Engineer: How does a binder grip a site that mixes positive charges, small polar groups and exposed aromatic rings? The target is an SCA7 domain-containing protein from Dothideomycetidae, and the design is a 90-residue minibinder.

Target: MDHTQTQHGSQPDSNQAHASRPKASVDIEKQCGVPLPSGAQCARSLTCTRHGFAAKRAVPGRSAPFDQLLAEYRRAS

Starting binder: PLPFEELKSPAAVRDVVLAEADKFFKDYFPDDDYKITEDDYDELTRGLKDLFDEIKKAFADNEEKKKVIDYVYDLKKIMLEDDYNESLNN

Co-folded model of the target and the binder:
Amino acid sequence: MDHTQTQHGSQPDSNQAHASRPKASVDIEKQCGVPLPSGAQCARSLTCTRHGFAAKRAVPGRSAPFDQLLAEYRRAS
Amino acid sequence: PLPFEELKSPAAVRDVVLAEADKFFKDYFPDDDYKITEDDYDELTRGLKDLFDEIKKAFADNEEKKKVIDYVYDLKKIMLEDDYNESLNN
């Protein structure tokens, strides 16, 4: 798993999808998920600095607490 | 000094310090879509360090709480770097 590109739960063309992708499938295991004013969910990674821990902890549907997912995300990078 | 003197547990310190750091970022960004420039990254990196240096002064004689503060600082610094690197790739 390493670097990039083609595999992984992240976007396959990871460098493009973030700002331009529509809201259809935010992966709340690896993405911020906080609701935006537009009605979509924030597609930044769990390391998003635009939304705080309280907001990210409140995102429903995560398989584990946000803090645990963040720790796992940082280890898998 | 900051009003952290009555916090009794490392977990309470962690959550308050997380909120302070989150407010620092929120106050810096004009909107959720703002793209971090290199100058922003340098300024945010310095501002985050200055904020945490001030927070640690409030706990000068409590090593357990200072360890929690250092952990949160390292975490937020990593989160900032990752967020900046993501913006370079988009």
């Amino acid at each position: 798993m390493d670097h990039t590109q083609t595999q992984h739960g992240s976007q396959p063309d990871s460098n493009q999808a973030h700002a331009s992708r529509p809201k259809a499938s935010v992966d709340i295991e690896k993405q911020c998920g906080v609701p935006l004013p537009s009605g979509a969910q924030c597609a930044r990674s769990l390391t998003c600095t635009r939304h705080g821990f309280a907001a990210k902890r409140a995102v429903p549907g995560r398989s584990a607490p946000f803090d645990q997912l963040l720790a796992e995300y940082r280890r898998a990078s | 000094p900051l009003p952290f003197e009555e916090l009794k547990s490392p977990a309470a310190v962690r959550d308050v310090v997380l909120a302070e750091a989150d407010k620092f970022f929120k106050d810096y960004f004009p909107d959720d879509d703002y793209k971090i420039t290199e100058d922003d990254y340098d300024e945010l990196t310095r501002g985050l360090k200055d904020l945490f240096d001030e927070i640690k002064k409030a706990f000068a004689d409590n090593e357990e709480k200072k360890k929690v503060i250092d952990y949160v600082y390292d975490l937020k610094k990593i989160m900032l770097e990752d967020d900046y690197n993501e913006s370079l790739n988009n």

Analyst: Burying polar groups costs them their water, so they need partners, while rings favor nonpolar cover. All structures and binding outcomes here are computed, not measured.

Engineer: Round one changes the binder by Phe29→Asp/Tyr71→Trp/Glu86→Asp/Asn89→Lys. What happens?

Analyst: Predicted affinity falls. Loop position 29 stops packing against target Thr49 and Arg50, and the shorter Asp86 loses the hydrogen bond to target Ser45. Trp71 and Lys89 add no firm contact. The blame cannot be divided.

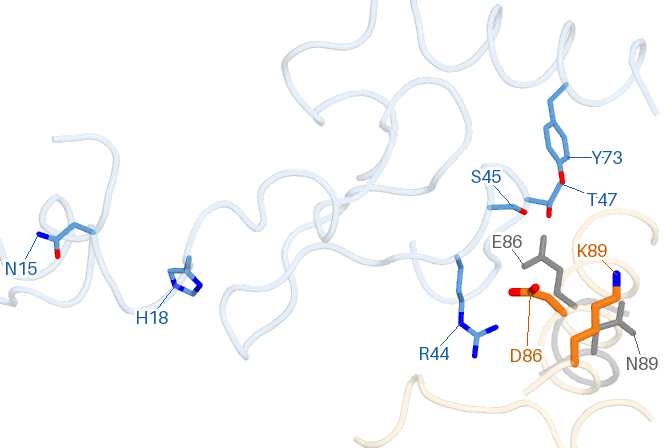
Glu86→Asp/Asn89→Lys near target Ser45 and Tyr73, with old side chains gray, new ones orange and target residues blue. Here and below, any dashes link polar atoms that lie close in one sampled model; the text counts only contacts that most of the models share.

Engineer: What about Leu18→Met/Asp32→Ser?

Analyst: Again predicted affinity falls. Met18, in helix 1, still covers target Phe53. In the loop, Ser32 keeps its backbone hydrogen bonds but loses target Leu36 and His51, which may explain the decline.

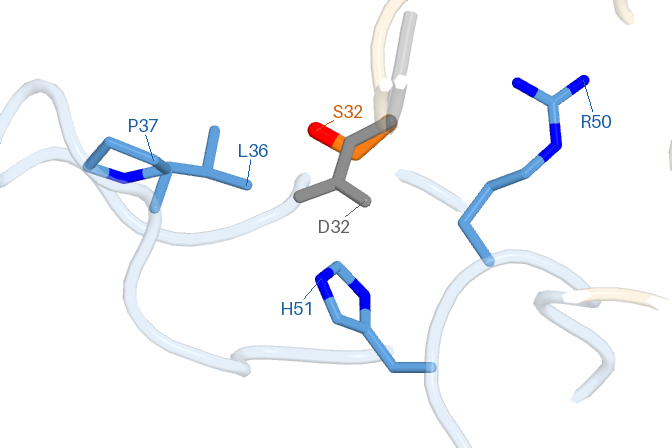
Asp32→Ser with target Leu36, Arg50 and His51.

Engineer: And Glu86→Arg, in helix 3?

Analyst: Predicted affinity rises, making this the baseline. Arginine keeps the hydrogen bond to target Ser45 and adds one to Tyr73, which binder Asp82 now also engages. Its long reach and multiple donors probably suit these hydroxyls, despite some lost loop contacts.

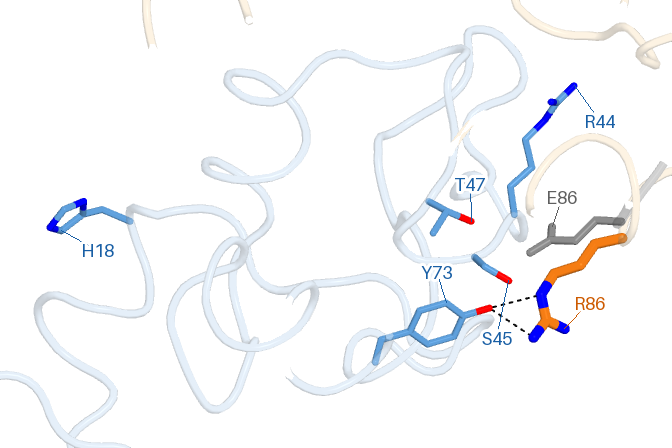
Glu86→Arg with target Ser45 and Tyr73.

Engineer: Next is Phe25→Tyr/Tyr34→Phe/Lys76→Ile/Arg86→Val.

Analyst: Predicted affinity falls sharply, and no reliable complex emerges. The original residues touched target Thr49, Arg44, Arg50 and Phe53, among others. Valine cannot supply Arg86's side-chain hydrogen bonds, but that is only one suspect.

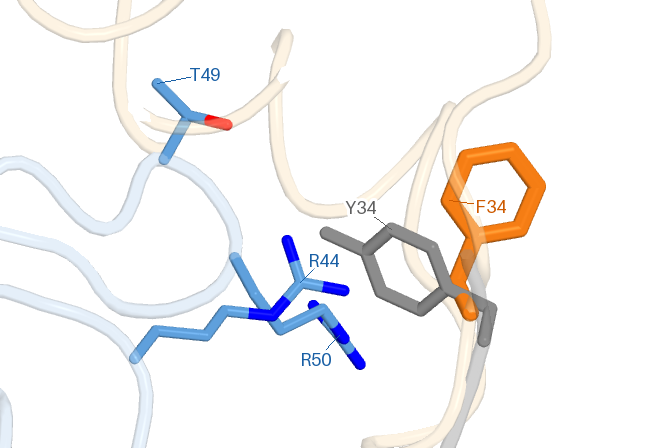
Tyr34→Phe, laid onto the earlier pose, with target Arg44 and Arg50.

Engineer: How does Leu18→Arg/Ile78→Gly fare?

Analyst: There is a steep fall in predicted affinity, with the binder's placement uncertain. Arginine would put a charge where leucine covered target Phe53. Ile78 only grazed target Arg74, but glycine could destabilize helix 3.

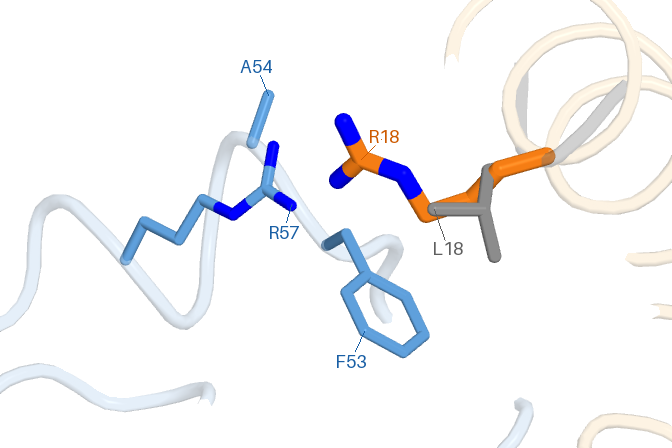
Leu18→Arg, laid onto the earlier pose, with target Phe53 and Arg57.

Engineer: And Pro30→Ala/Leu80→Ile?

Analyst: Predicted affinity falls a long way, again without a dependable binding geometry. Pro30 had no lasting target contact, though it may shape the loop. Leu80, in helix 3, rested against target Thr49. Either change could matter.

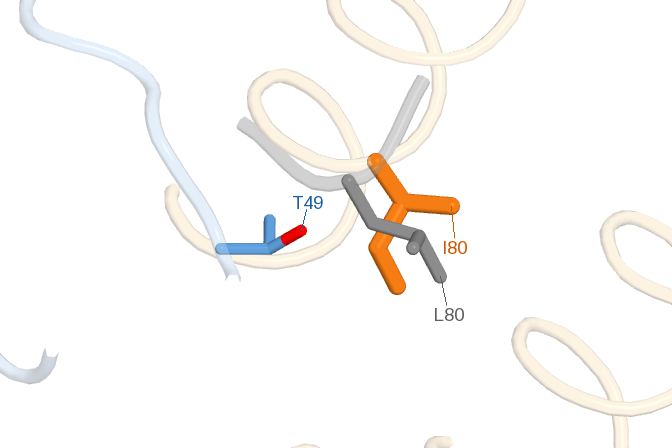
Leu80→Ile with target Thr49.

Engineer: What does Ser87→Asp do, late in helix 3?

Analyst: Predicted affinity holds about level, so the baseline stays. Serine had no persistent contact, whereas aspartate forms salt bridges with target Arg44 and Arg50. The cost of shedding water may cancel their benefit.

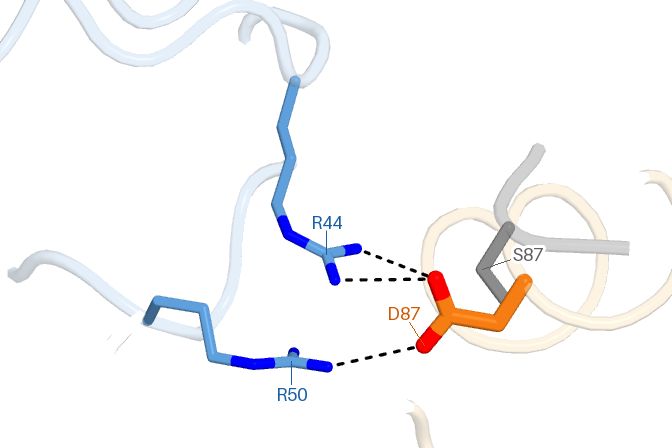
Ser87→Asp with target Arg44 and Arg50.

Engineer: Then Phe25→Ser/Phe29→Trp?

Analyst: Predicted affinity falls heavily. Trp29 gains packing against target Thr49 and Arg50, but Ser25 hardly reaches Thr49, which phenylalanine covered. A larger loop residue apparently cannot replace that ring on helix 1, though neither change is isolated.

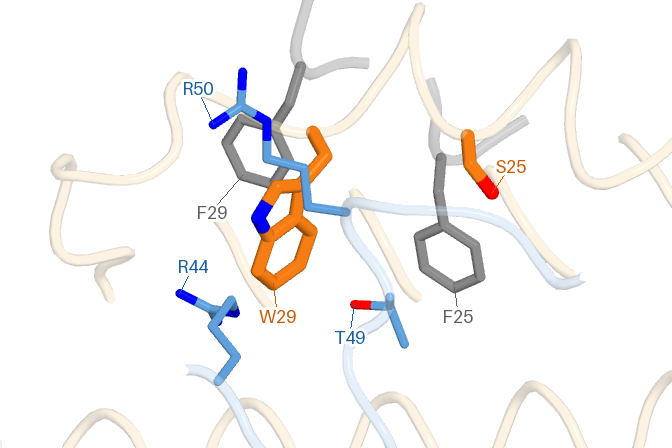
Phe25→Ser/Phe29→Trp with target Thr49 and Arg50.

Engineer: What about Asp82→Glu, in helix 3?

Analyst: It brings a large fall in predicted affinity. Aspartate hydrogen-bonded to target Thr47 and Tyr73, while glutamate merely leans on Thr47. Binder Arg86 also loses its bond to target Ser45. In these surroundings, the extra methylene seems to misplace the carboxylate.

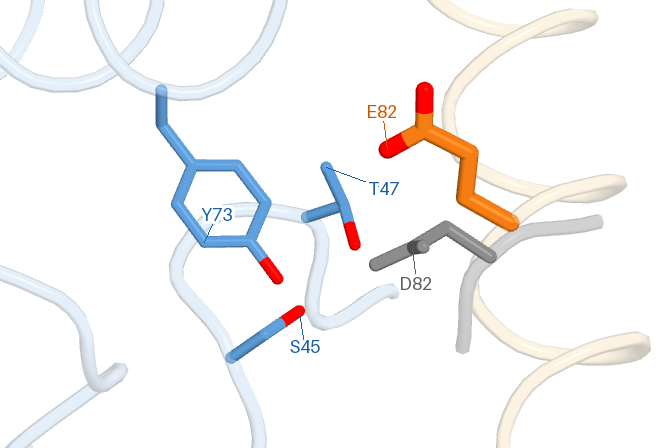
Asp82→Glu with target Ser45, Thr47 and Tyr73.

Engineer: And Asp15→Asn/Asp82→Leu?

Analyst: Predicted affinity falls markedly, leaving no trustworthy arrangement. Leucine cannot accept Asp82's hydrogen bonds, and Asn15 removes a negative charge from helix 1 near target Arg57, although that contact was faint.

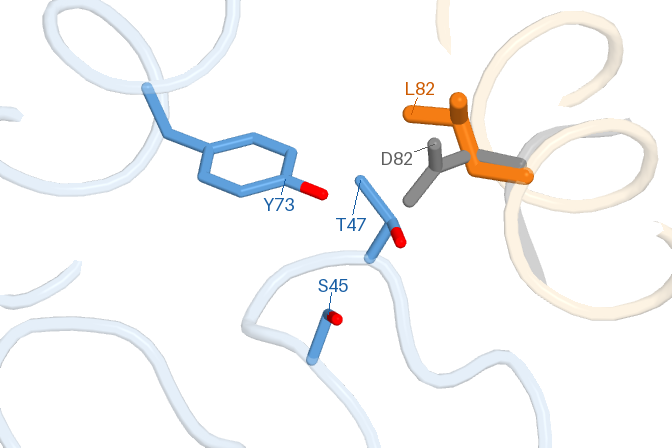
Asp82→Leu, laid onto the earlier pose, with target Thr47 and Tyr73.

Engineer: Now Asp32→Glu/Lys76→His/Ile78→Leu/Asp83→Ser.

Analyst: Predicted affinity falls far, and the complex is unresolved. In helix 3, Asp83 formed a salt bridge with target Arg44 and hydrogen bonds to Thr49's backbone and side chain. Short, neutral serine is unlikely to replace all that, but the other changes may contribute.

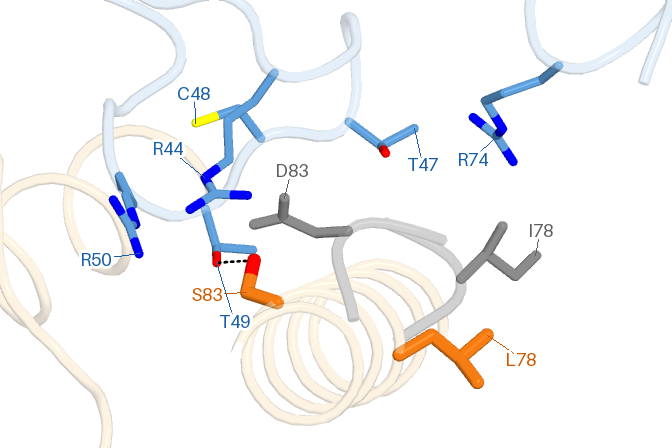
Ile78→Leu/Asp83→Ser with target Arg44, Thr49 and Arg74.

Engineer: How about Leu75→Phe, also in helix 3?

Analyst: Predicted affinity falls steeply. Both residues lie against target Arg74, and the only contact lost is binder Arg86's hydrogen bond to target Ser45. The contacts hardly explain so large an effect.

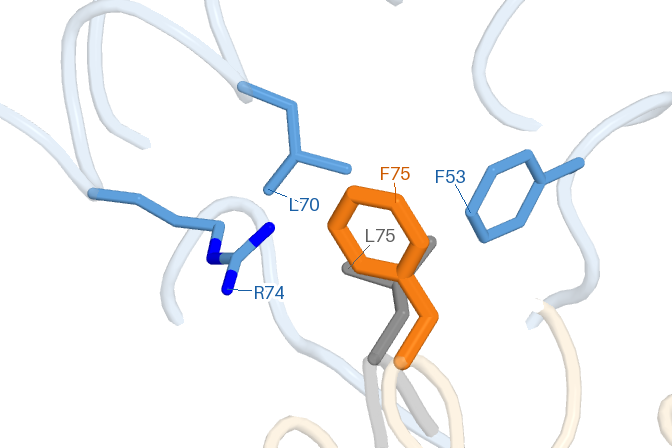
Leu75→Phe with target Phe53, Leu70 and Arg74.

Engineer: And Asp22→Glu, in helix 1?

Analyst: The fall in predicted affinity is large. Glutamate still touches target Gly52 but loses the hydrogen bond to Phe53's backbone. A backbone donor has little freedom to move, so aspartate's shorter reach is probably what fits.

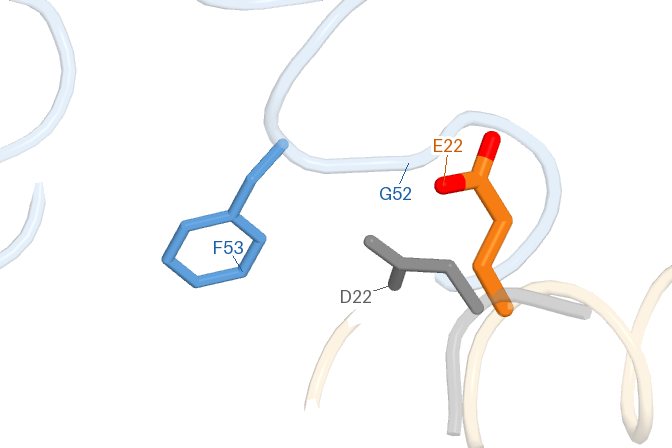
Asp22→Glu with target Gly52 and Phe53.

Engineer: What follows from Lys26→Val/Lys35→Leu/Lys76→Tyr/Asp83→Glu?

Analyst: Predicted affinity falls substantially. Glu83 keeps the polar links to target Arg44 and Thr49 but loses contact with Cys48. Tyr76 only brushes target Phe53, where lysine packed, and positions 26 and 35 offer little contact before or after. No single cause stands out.

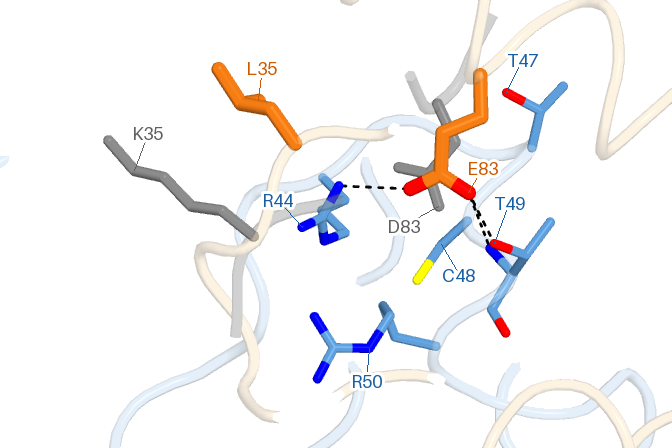
Lys35→Leu/Asp83→Glu with target Arg44, Cys48 and Thr49.

Engineer: And Leu80→Ile by itself?

Analyst: Predicted affinity falls sharply, so this change is costly even with Pro30 intact. Isoleucine scarcely meets target Thr49, and binder Asp82 and Asp83 lose packing against target Tyr73 and Cys48, respectively. Branching next to the backbone may disturb how helix 3 sits.

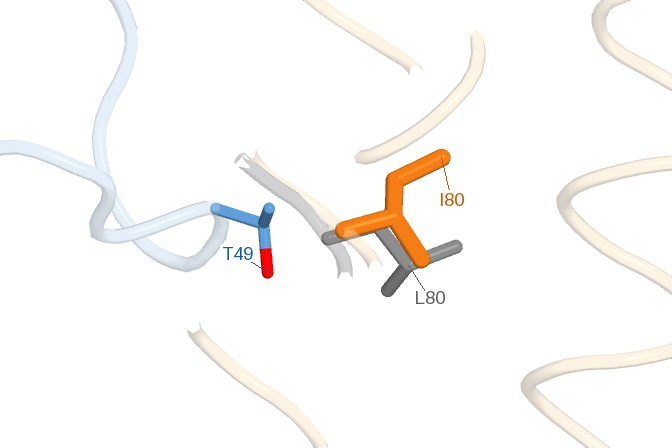
Leu80→Ile with target Thr49.

Engineer: What about Phe25→Asp?

Analyst: Predicted affinity falls drastically, with no credible docking. A small charged group replaces the ring against target Thr49. Together with the serine and tyrosine variants, this suggests a need for a large, fully nonpolar side chain.

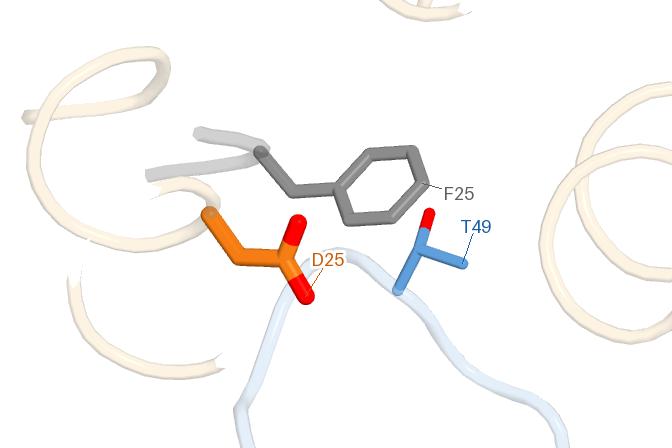
Phe25→Asp with target Thr49.

Engineer: Next comes Ile78→Phe/Asp82→Glu.

Analyst: Predicted affinity rises, and the pair enters the baseline. Where isoleucine skimmed target Arg74, Phe78 packs against Thr47, Tyr73, Arg74 and Ser77. Glu82 now hydrogen-bonds to Tyr73. Since glutamate alone was harmful, the ring appears to make the difference, perhaps by holding Tyr73 in place.

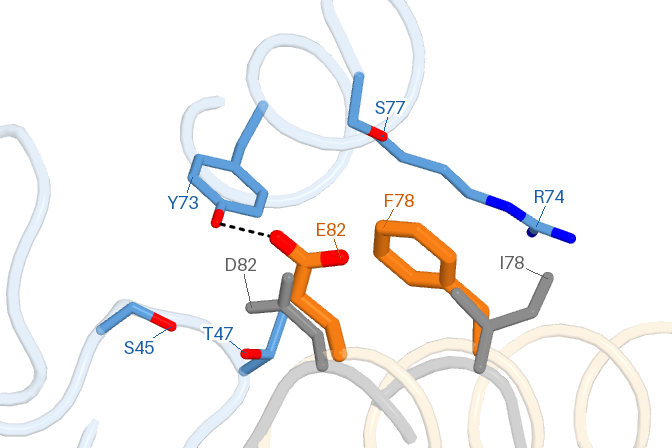
Ile78→Phe/Asp82→Glu with target Thr47, Tyr73, Arg74 and Ser77.

Engineer: And Phe29→Val/Asp32→Pro/Ile36→Leu/Tyr71→Asp?

Analyst: Predicted affinity rises again, and all four join the baseline. Val29 keeps target Arg50 but releases Thr49. Pro32 trades target His51 for Leu36, retains the backbone bond to Arg50 and may stiffen the loop. The binder's Leu36 and Asp71 make little or no contact, while its Arg14 gains a salt bridge with target Asp67. The credit belongs to the group.

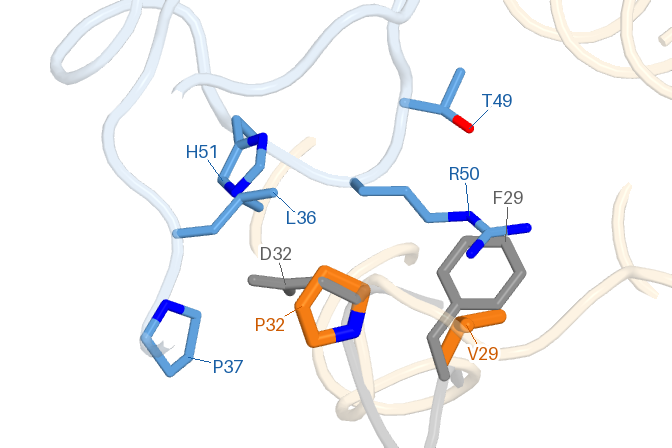
Phe29→Val/Asp32→Pro with target Leu36, Arg50 and His51.

Engineer: What of Leu18→Phe/Met79→Ser?

Analyst: Predicted affinity falls severely, and no placement is convincing. Met79, in helix 3, bridged target Thr47, Phe53 and Leu70, a span serine cannot fill. Phe18 might also crowd Phe53.

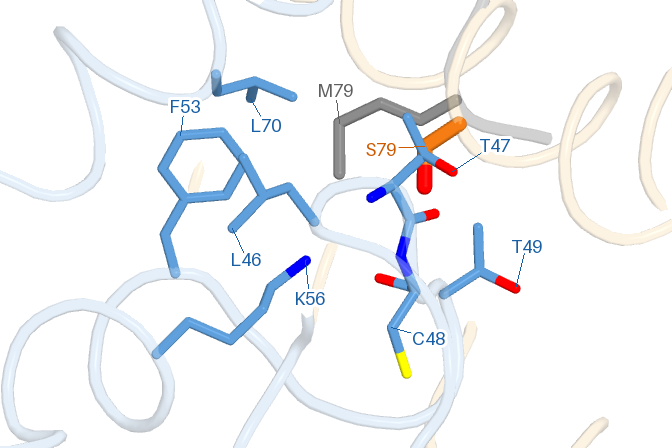
Met79→Ser, laid onto the earlier pose, with target Thr47, Phe53 and Leu70.

Engineer: Which design comes out best?

Analyst: The round-eighteen baseline, with a confidently modelled interface and predicted affinity far above the start. It carries Phe29→Val/Asp32→Pro/Ile36→Leu/Tyr71→Asp/Ile78→Phe/Asp82→Glu/Glu86→Arg.

Final binder: PLPFEELKSPAAVRDVVLAEADKFFKDYVPDPDYKLTEDDYDELTRGLKDLFDEIKKAFADNEEKKKVIDDVYDLKKFMLEEDYNRSLNN

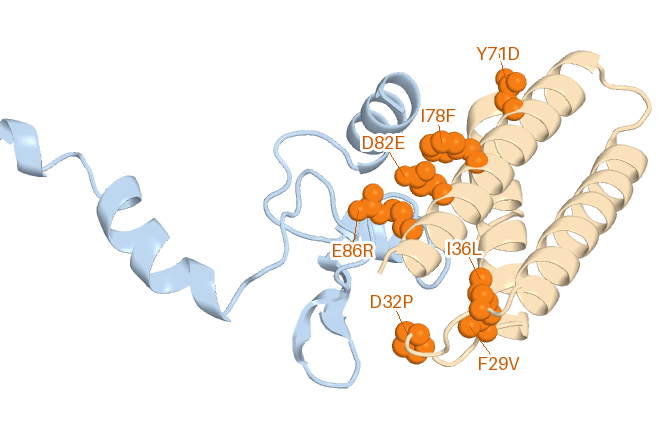
The final complex, with the target pale blue, the binder pale orange and changed side chains as orange spheres.

Engineer: So what does this target want?

Analyst: The predictions favor nonpolar cover around precisely placed polar groups. Binder Leu18, Lys76 and Met79 surround target Phe53, Phe25 and Leu80 cover target Thr49, and Leu75 lies along target Leu70 and Arg74. Binder Asp22 should stay short to meet Phe53's backbone, and Asp83 supplies a carboxylate for target Arg44 and Thr49. Target Tyr73 favors a ring at binder position 78, with Glu82 and Arg86 as hydrogen-bond partners. The binder's loop accepts valine and proline while keeping backbone bonds to target Arg50.

The predictions argue against small polar residues in the packed positions, and against seemingly mild swaps such as Asp22→Glu, Leu75→Phe, Leu80→Ile, or Asp82→Glu without Phe78. Extra salt bridges alone need not help.